Student: Which surface of the target does this minibinder cover?

Tutor: The target is a DNA-binding MarR family transcriptional regulator from Rhizorhapis. The binder's two helices cover an arginine-rich patch of helix, strand and loop. Structures and binding outcomes alike are computational estimates, with nothing measured.

Student: The target sequence is MASPSGIEAVSAEEPRDGVTNTRFLDGLVGYWLRRASNVVSADFASTVQEGSGLRSVLVSILSVVDANPGISQTQLGRSLNIQRANMVPLLSGLIDDGLLRREASAEDKRVLDLYITPAGETKLKEATAMIMAHEKRLLASFTAKERQTLIDLLAKITRAEAQ

The starting binder, our first reference, is RRRRRSDDDDDAEYDRFDYYMNEFYDFYKREFGGGGESREEAERRAQAFLDLFYDLFEEILELRRQ

Modelled complex:
Amino acid sequence: MASPSGIEAVSAEEPRDGVTNTRFLDGLVGYWLRRASNVVSADFASTVQEGSGLRSVLVSILSVVDANPGISQTQLGRSLNIQRANMVPLLSGLIDDGLLRREASAEDKRVLDLYITPAGETKLKEATAMIMAHEKRLLASFTAKERQTLIDLLAKITRAEAQ
Amino acid sequence: RRRRRSDDDDDAEYDRFDYYMNEFYDFYKREFGGGGESREEAERRAQAFLDLFYDLFEEILELRRQ
């Protein structure tokens, strides 16, 4: 158990050089963002997704269709920045579940206008309430100012990515 | 004063293409999703076709703008 003499006068149990490197993570915003995201995602899955059956993207789709009755698939995908090929299975699933429906456009029967159904409205209200409760619980120790500051700082990060 | 109509025309073309892609996906899902392969496998294959069809369609639209 001898350290190499002459080269490393420091004992083998002095991991202080390594300790500096292992503490590096606690100072990184990215490290904490990943840990916070994991906590939020786990709680969302066990509350909102388990209780409503909806992933976040599906809530977004229902929300936009509810606010814009008759929106086309193209316009919906553009507003949510969802690739066109990915919209097809997402909408198919919501329609199969009875939460959306398609209706042939009055001006062109090969254009399908999207509408939320009464079941979809109910599901959207349930999911929204669960999302609000989920956020309220996770941020219970935050003031309203702290919540808004956090939102603003996170949004600022996303805008900086454009550079 | 000068109207820019290419985007509106493209929206109409995409709306009609979406119609056929929805028909394709619904048909594919019904006819092949319950066979000897898993439903996930069939859905993954249908997605690959959708990716290809939309890519080809966008190339056609771009050539028409030339």

What does D11->Y + Y20->W + Y54->A + E58->D do?

Tutor: It is predicted to destabilize the complex greatly, leaving no reliable pose. In the reference, binder D11 and E58 form salt bridges with target R78 and R84, Y20 hydrogen-bonds to target R110, and Y54 covers target R84, A85 and V88. Losing a charge and a broad ring could both matter.

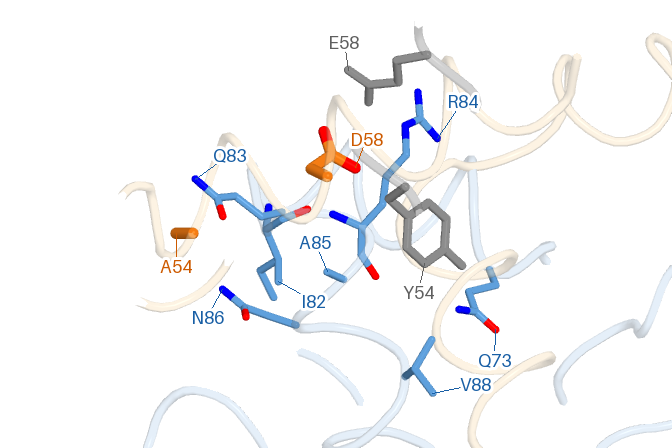
Y54->A + E58->D overlaid on the earlier pose near target R84, A85 and V88, with old side chains gray, new ones orange and target residues blue. Dashes in these pictures mark polar contacts in a single prediction; the text follows the consensus of the predictions, so the two can differ.

Student: What about D15->M + D18->T + M21->V?

Tutor: Predicted affinity falls sharply, and the pose is uncertain. On the first helix, D15 hydrogen-bonds to target S72 and T74, D18 also bonds to T74, and M21 grazes target V88. Methionine probably cannot replace aspartate among those hydroxyls.

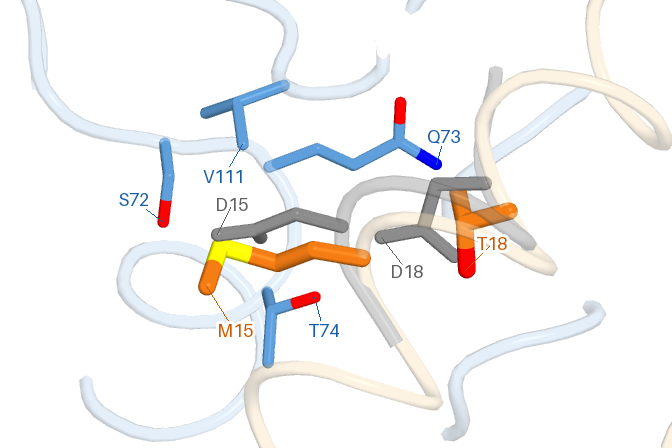
D15->M + D18->T beside target S72, Q73 and T74.

Student: And D11->E + Y14->R + R16->P?

Tutor: This is computed to be very unfavorable, with no dependable placement. Glutamate keeps the charge that pairs with target R78, but Y14->R puts a positive group where a ring lay against target R84. Proline forfeits R16's salt bridge with target D108 and may distort the helix.

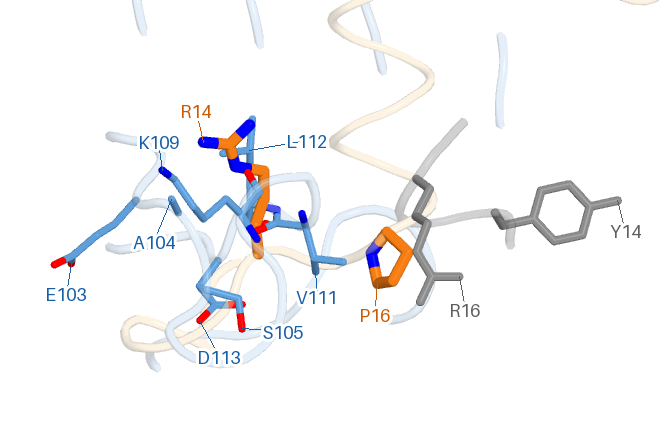
Y14->R + R16->P overlaid on the earlier pose near target K109, V111 and L112.

Student: How does A12->R + D18->N + L50->I fare?

Tutor: Predicted affinity rises, making this the reference. R12 newly brushes target V111, while N18 keeps aspartate's contacts with target Q73 and T74. On the second helix, branched I50 rests against target A85 and V88, where leucine met V88 and P89. Binder D15 gains a bond to T74's backbone, though Q47 loses one to target N86. A closer fit around T74 may help, but no swap is isolated.

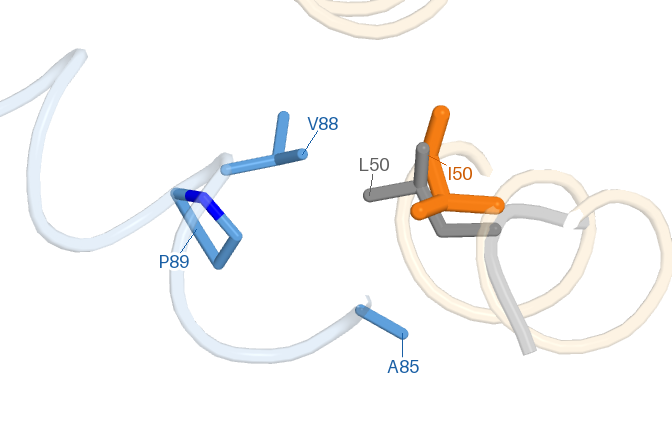
L50->I beside target A85, V88 and P89.

Student: What follows from D15->N + R16->K + Y20->A?

Tutor: The design is predicted to destabilize the complex. N15 still bonds to target T74's side chain but loses its backbone and S72. K16 drops the salt bridge to target D108 while staying near positive R110, and A20 gives up tyrosine's hold on R110.

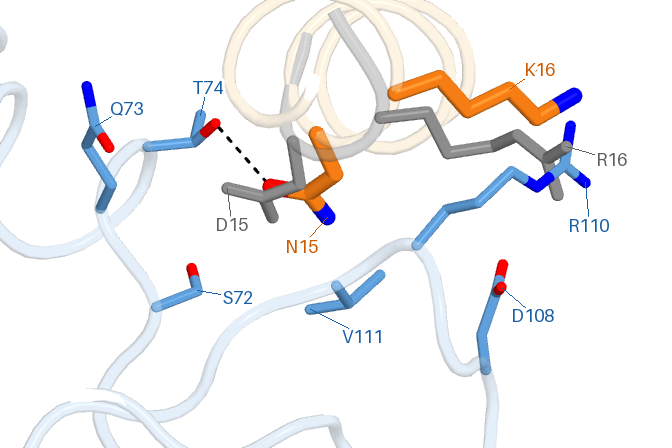
D15->N + R16->K near target S72, T74, D108 and R110.

Student: Suppose we take M21->L + Y25->R + Q47->E.

Tutor: Predicted affinity drops steeply, with no trustworthy pose. Besides altering M21's light contact, this replaces Y25's ring across target V88, P89 and S92, and Q47's bond to the backbone of target A85. Charges may suit this largely nonpolar patch poorly.

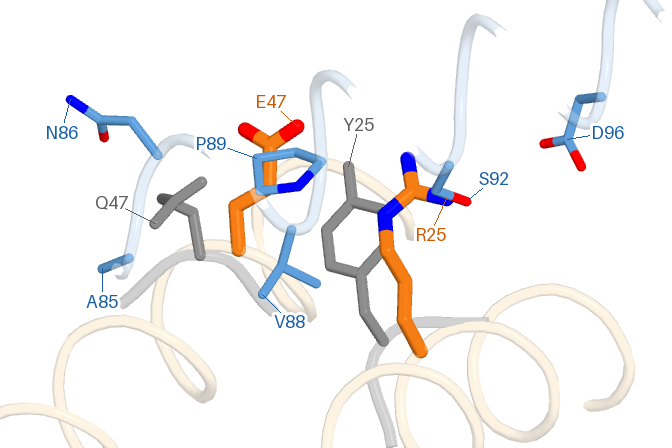
Y25->R + Q47->E near target A85, V88, P89 and S92.

Student: What of R5->F + N18->D + F27->W + R45->N?

Tutor: It is computed to be unfavorable. Binder positions 5, 27 and 45 make no lasting target contact before or after, and D18 keeps Q73 and T74. Binder D15 loses its bond to T74's backbone while N22 gains one to target R102, so the contacts offer no clear explanation.

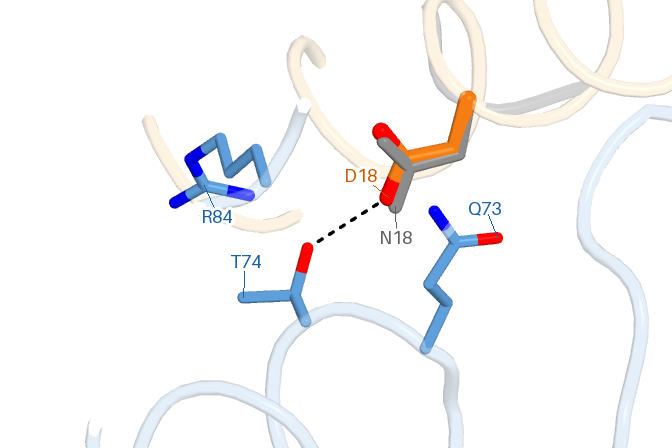
N18->D beside target Q73, T74 and R84.

Student: And M21->Y + N22->S + D26->Q?

Tutor: A large destabilization is predicted, and the pose is unresolved. Serine may be too short for N22's bond to target Q73, and neutral glutamine cannot keep D26's salt bridge with target R102. Tyrosine might also crowd target V88.

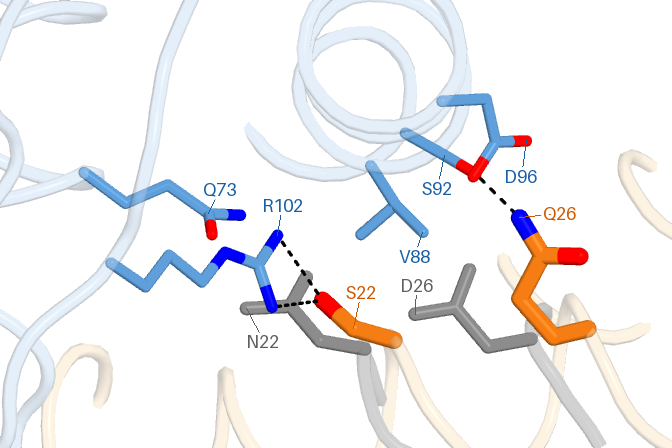
N22->S + D26->Q near target Q73, V88 and R102.

Student: How about Y14->H + R39->N + Y54->E?

Tutor: Predicted affinity falls. H14 now hydrogen-bonds to target R84 and E54 forms a salt bridge with it, while position 39 stays clear of the target. Yet both tyrosine rings leave R84, and Y54's cover of A85 and V88 disappears. The new polar contacts apparently do not repay that packing.

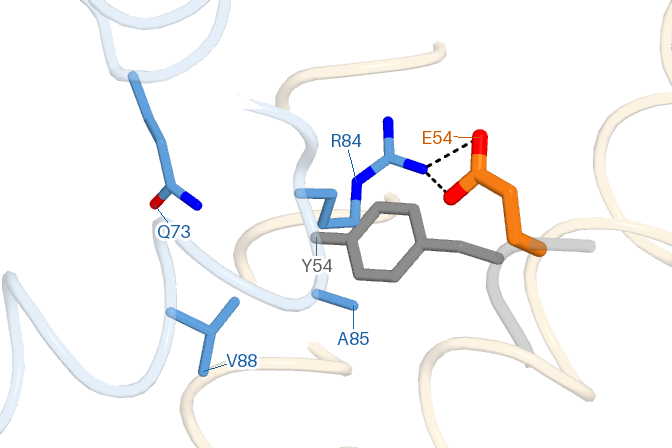
Y54->E near target R84, A85 and V88.

Student: What happens with K29->R + Q47->E + I50->Y?

Tutor: The combination is computed to be highly unfavorable, without a credible pose. Arginine retains the charge K29 offers target D96. However, glutamate lacks the amide hydrogens Q47 can donate to target A85's backbone, and tyrosine may overfill I50's place against A85 and V88.

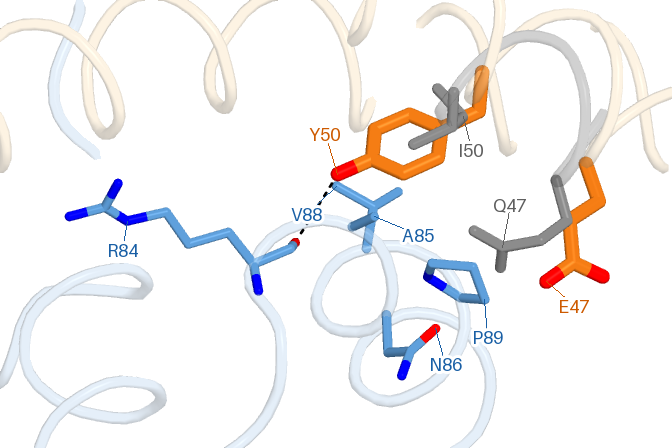
I50->Y + Q47->E near target A85, V88 and P89.

Student: Consider D11->P + Y19->K + Y20->V + D51->S.

Tutor: That is predicted to destabilize the complex. K19 lies along target R110 and L112 as tyrosine did, and S51 remains peripheral, near target A85. But P11 loses the salt bridge to target R78 and V20 lets go of R110, perhaps outweighing binder E58's regained bridge to target R84.

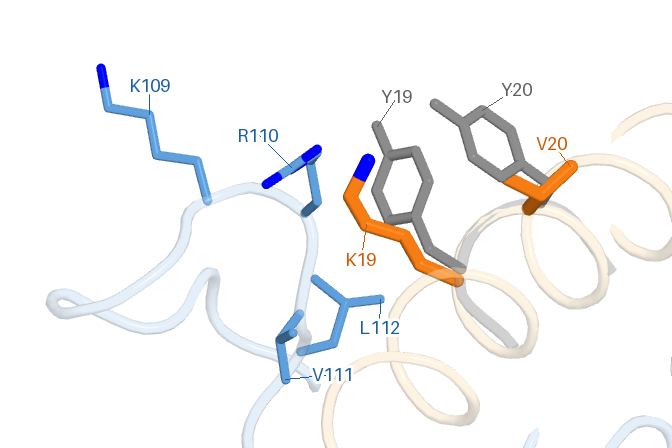
Y19->K + Y20->V near target R110 and L112.

Student: And D11->S + R16->W + Y54->A?

Tutor: Predicted affinity plunges, and the binder has no convincing placement. The swaps remove the charges paired with target R78 and D108, plus the ring over target R84, A85 and V88. Their separate costs are unknown.

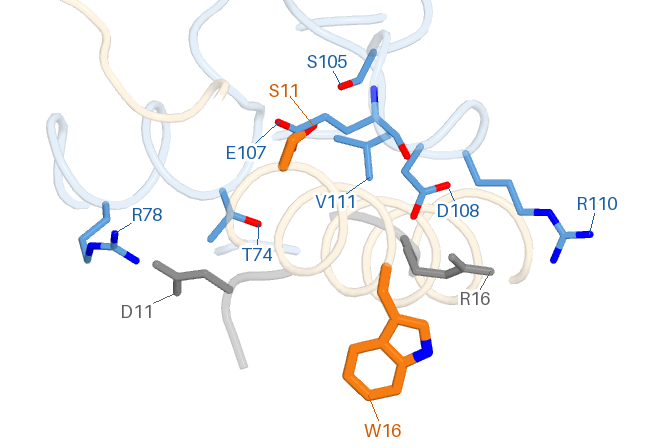
R16->W + D11->S overlaid on the earlier pose near target R78, D108 and R110.

Student: Where does Y14->F + N22->H + I50->E + D51->A lead?

Tutor: To a fall in predicted affinity. H22 keeps target Q73, adds a bond to R102 and reaches V88. However, F14 loses target T74, E50 loses A85, and binder Q47's bond to A85's backbone goes; A51 only skims that residue. A carboxylate at 50 probably suits its nonpolar neighbours poorly.

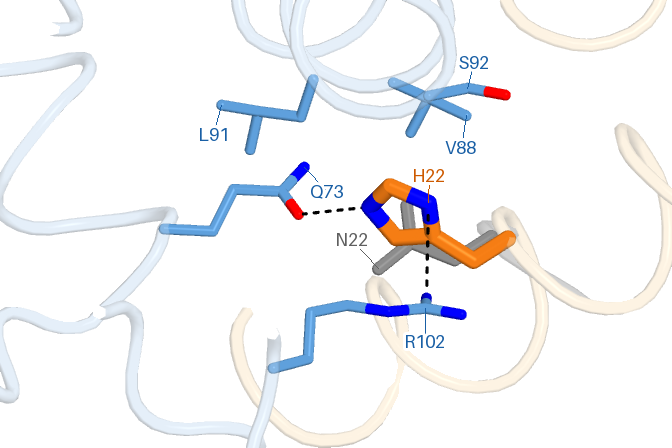
N22->H near target Q73, V88 and R102.

Student: What about R12->E + Q47->M + D51->A?

Tutor: It is computed to be strongly unfavorable, with no reliable pose. R12 only grazes target V111, and D51 target A85 and N86. Methionine's inability to replace Q47's bond to A85's backbone is a plausible cause, though the charge changes may contribute.

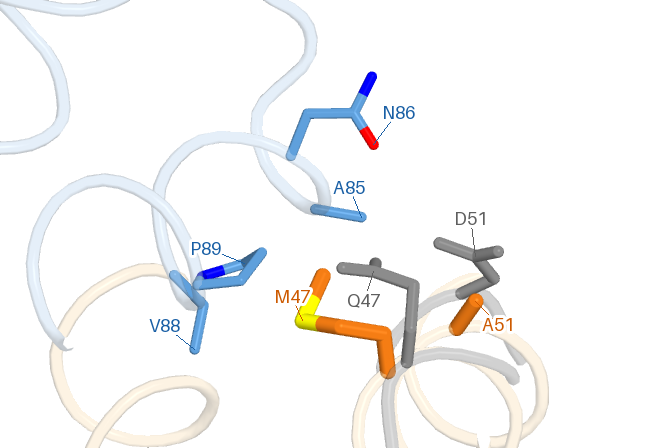
Q47->M + D51->A overlaid on the earlier pose near target A85, N86 and P89.

Student: How does Y14->F + D15->N + D26->E + K29->R compare?

Tutor: Predicted affinity falls. N15 and R29 preserve their predecessors' contacts this time, while F14 again loses target T74. The longer E26 keeps target S92 but trades the R102 salt bridge for a spot near negative D96, suggesting that reach matters as well as charge.

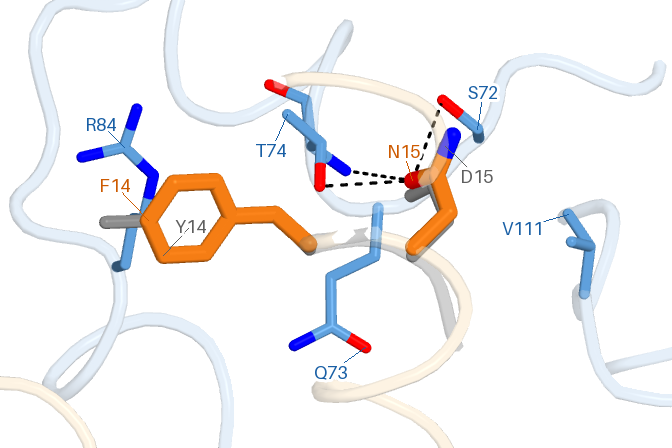
D15->N + Y14->F near target S72, T74 and R84.

Student: And Y19->W + I50->F + D51->Y?

Tutor: These are predicted to destabilize the complex severely, leaving the pose in doubt. Each adds bulk: at 19 against target R110 and L112, at 50 against A85 and V88, and at 51 beside N86. Crowding is a reasonable guess.

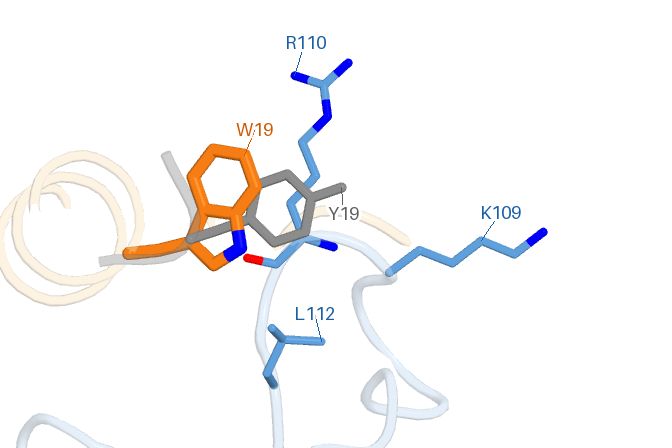
Y19->W overlaid on the earlier pose near target K109, R110 and L112.

Student: What does R1->P + D10->E + Y19->R + E58->D give?

Tutor: It is computed to be favorable and becomes the reference. R19 keeps tyrosine's packing against target R110 and L112 and adds a hydrogen bond to K109's backbone, which lysine did not make. Binder D15 gains a bond to target Q73's backbone, though Y20 stops resting against R110. The other swapped positions have no steady target contact, so R19 is a likely but unproven contributor.

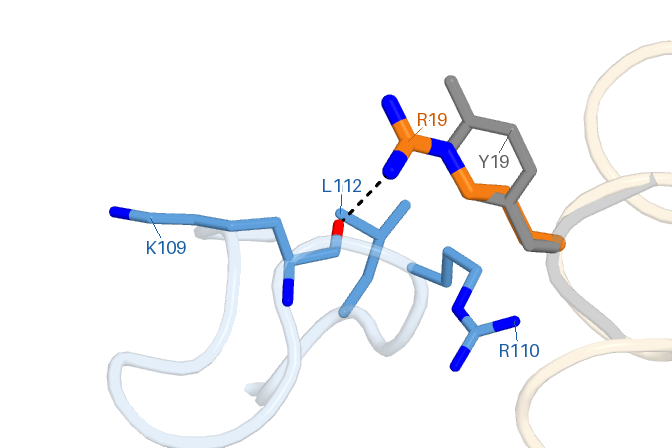
Y19->R beside target K109, R110 and L112.

Student: How about R3->Q + M21->V + Q47->L?

Tutor: Predicted affinity falls a long way, with no dependable pose. Removing R3's charge near target R78 should ease repulsion, but leucine cannot make Q47's bond to target A85. M21 may also matter beyond its slight contact with V88, since every design replacing it loses a clear pose.

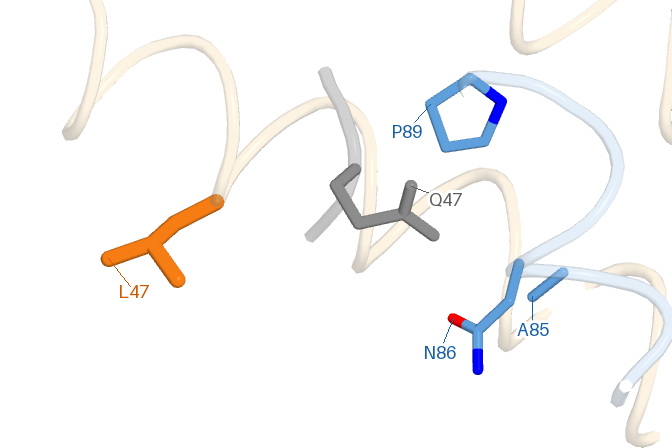
Q47->L overlaid on the earlier pose near target A85, N86 and P89.

Student: And P1->R + N18->D + Q47->N + I50->L?

Tutor: The design is predicted to destabilize the complex. R1 stays off the target, and D18 and L50 keep the reference's contacts. The shorter N47 misses target A85's backbone and only brushes P89, while binder D15 loses target Q73's backbone. Those lost bonds may explain the decline.

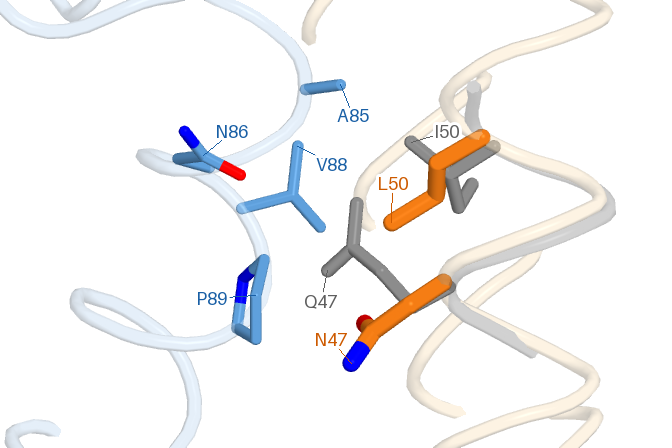
I50->L + Q47->N near target A85, V88 and P89.

Student: Which design comes out best overall?

Tutor: The one carrying R1->P + D10->E + A12->R + D18->N + Y19->R + L50->I + E58->D, with a confidently modelled interface and higher predicted affinity than the start. Its sequence is PRRRRSDDDEDREYDRFNRYMNEFYDFYKREFGGGGESREEAERRAQAFIDLFYDLFDEILELRRQ

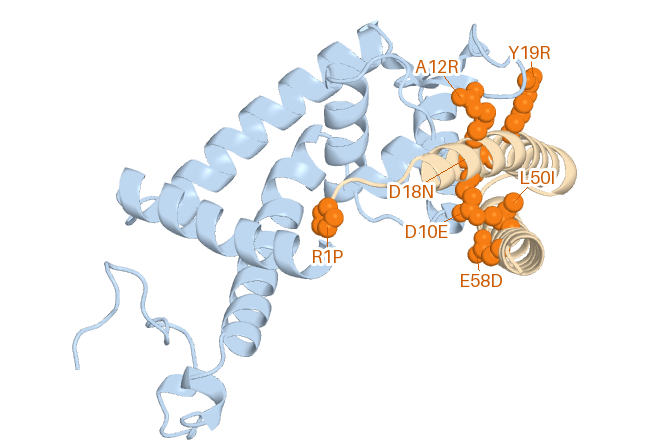
The final complex, with the target pale blue, the binder pale orange and side chains differing from the start as orange spheres.

Student: So what does this target want from a binder?

Tutor: The predictions favor aspartates at binder 11 and 26 facing target R78 and R102, and positive R16 and K29 facing target D108 and D96. They favor compact polar D15, N18 and N22 along target S72 to T74, with long donors, R19 and Q47, reaching the backbone at target K109 and A85. Binder Y14, Y25 and Y54 supply rings, and I50 a modest hydrophobe, over target R84, A85, V88 and P89. Because swaps came in groups, each preference is an inference, but the predictions argue against bulk or charge at 50, replacing M21 or Q47, and giving up those rings or salt bridges.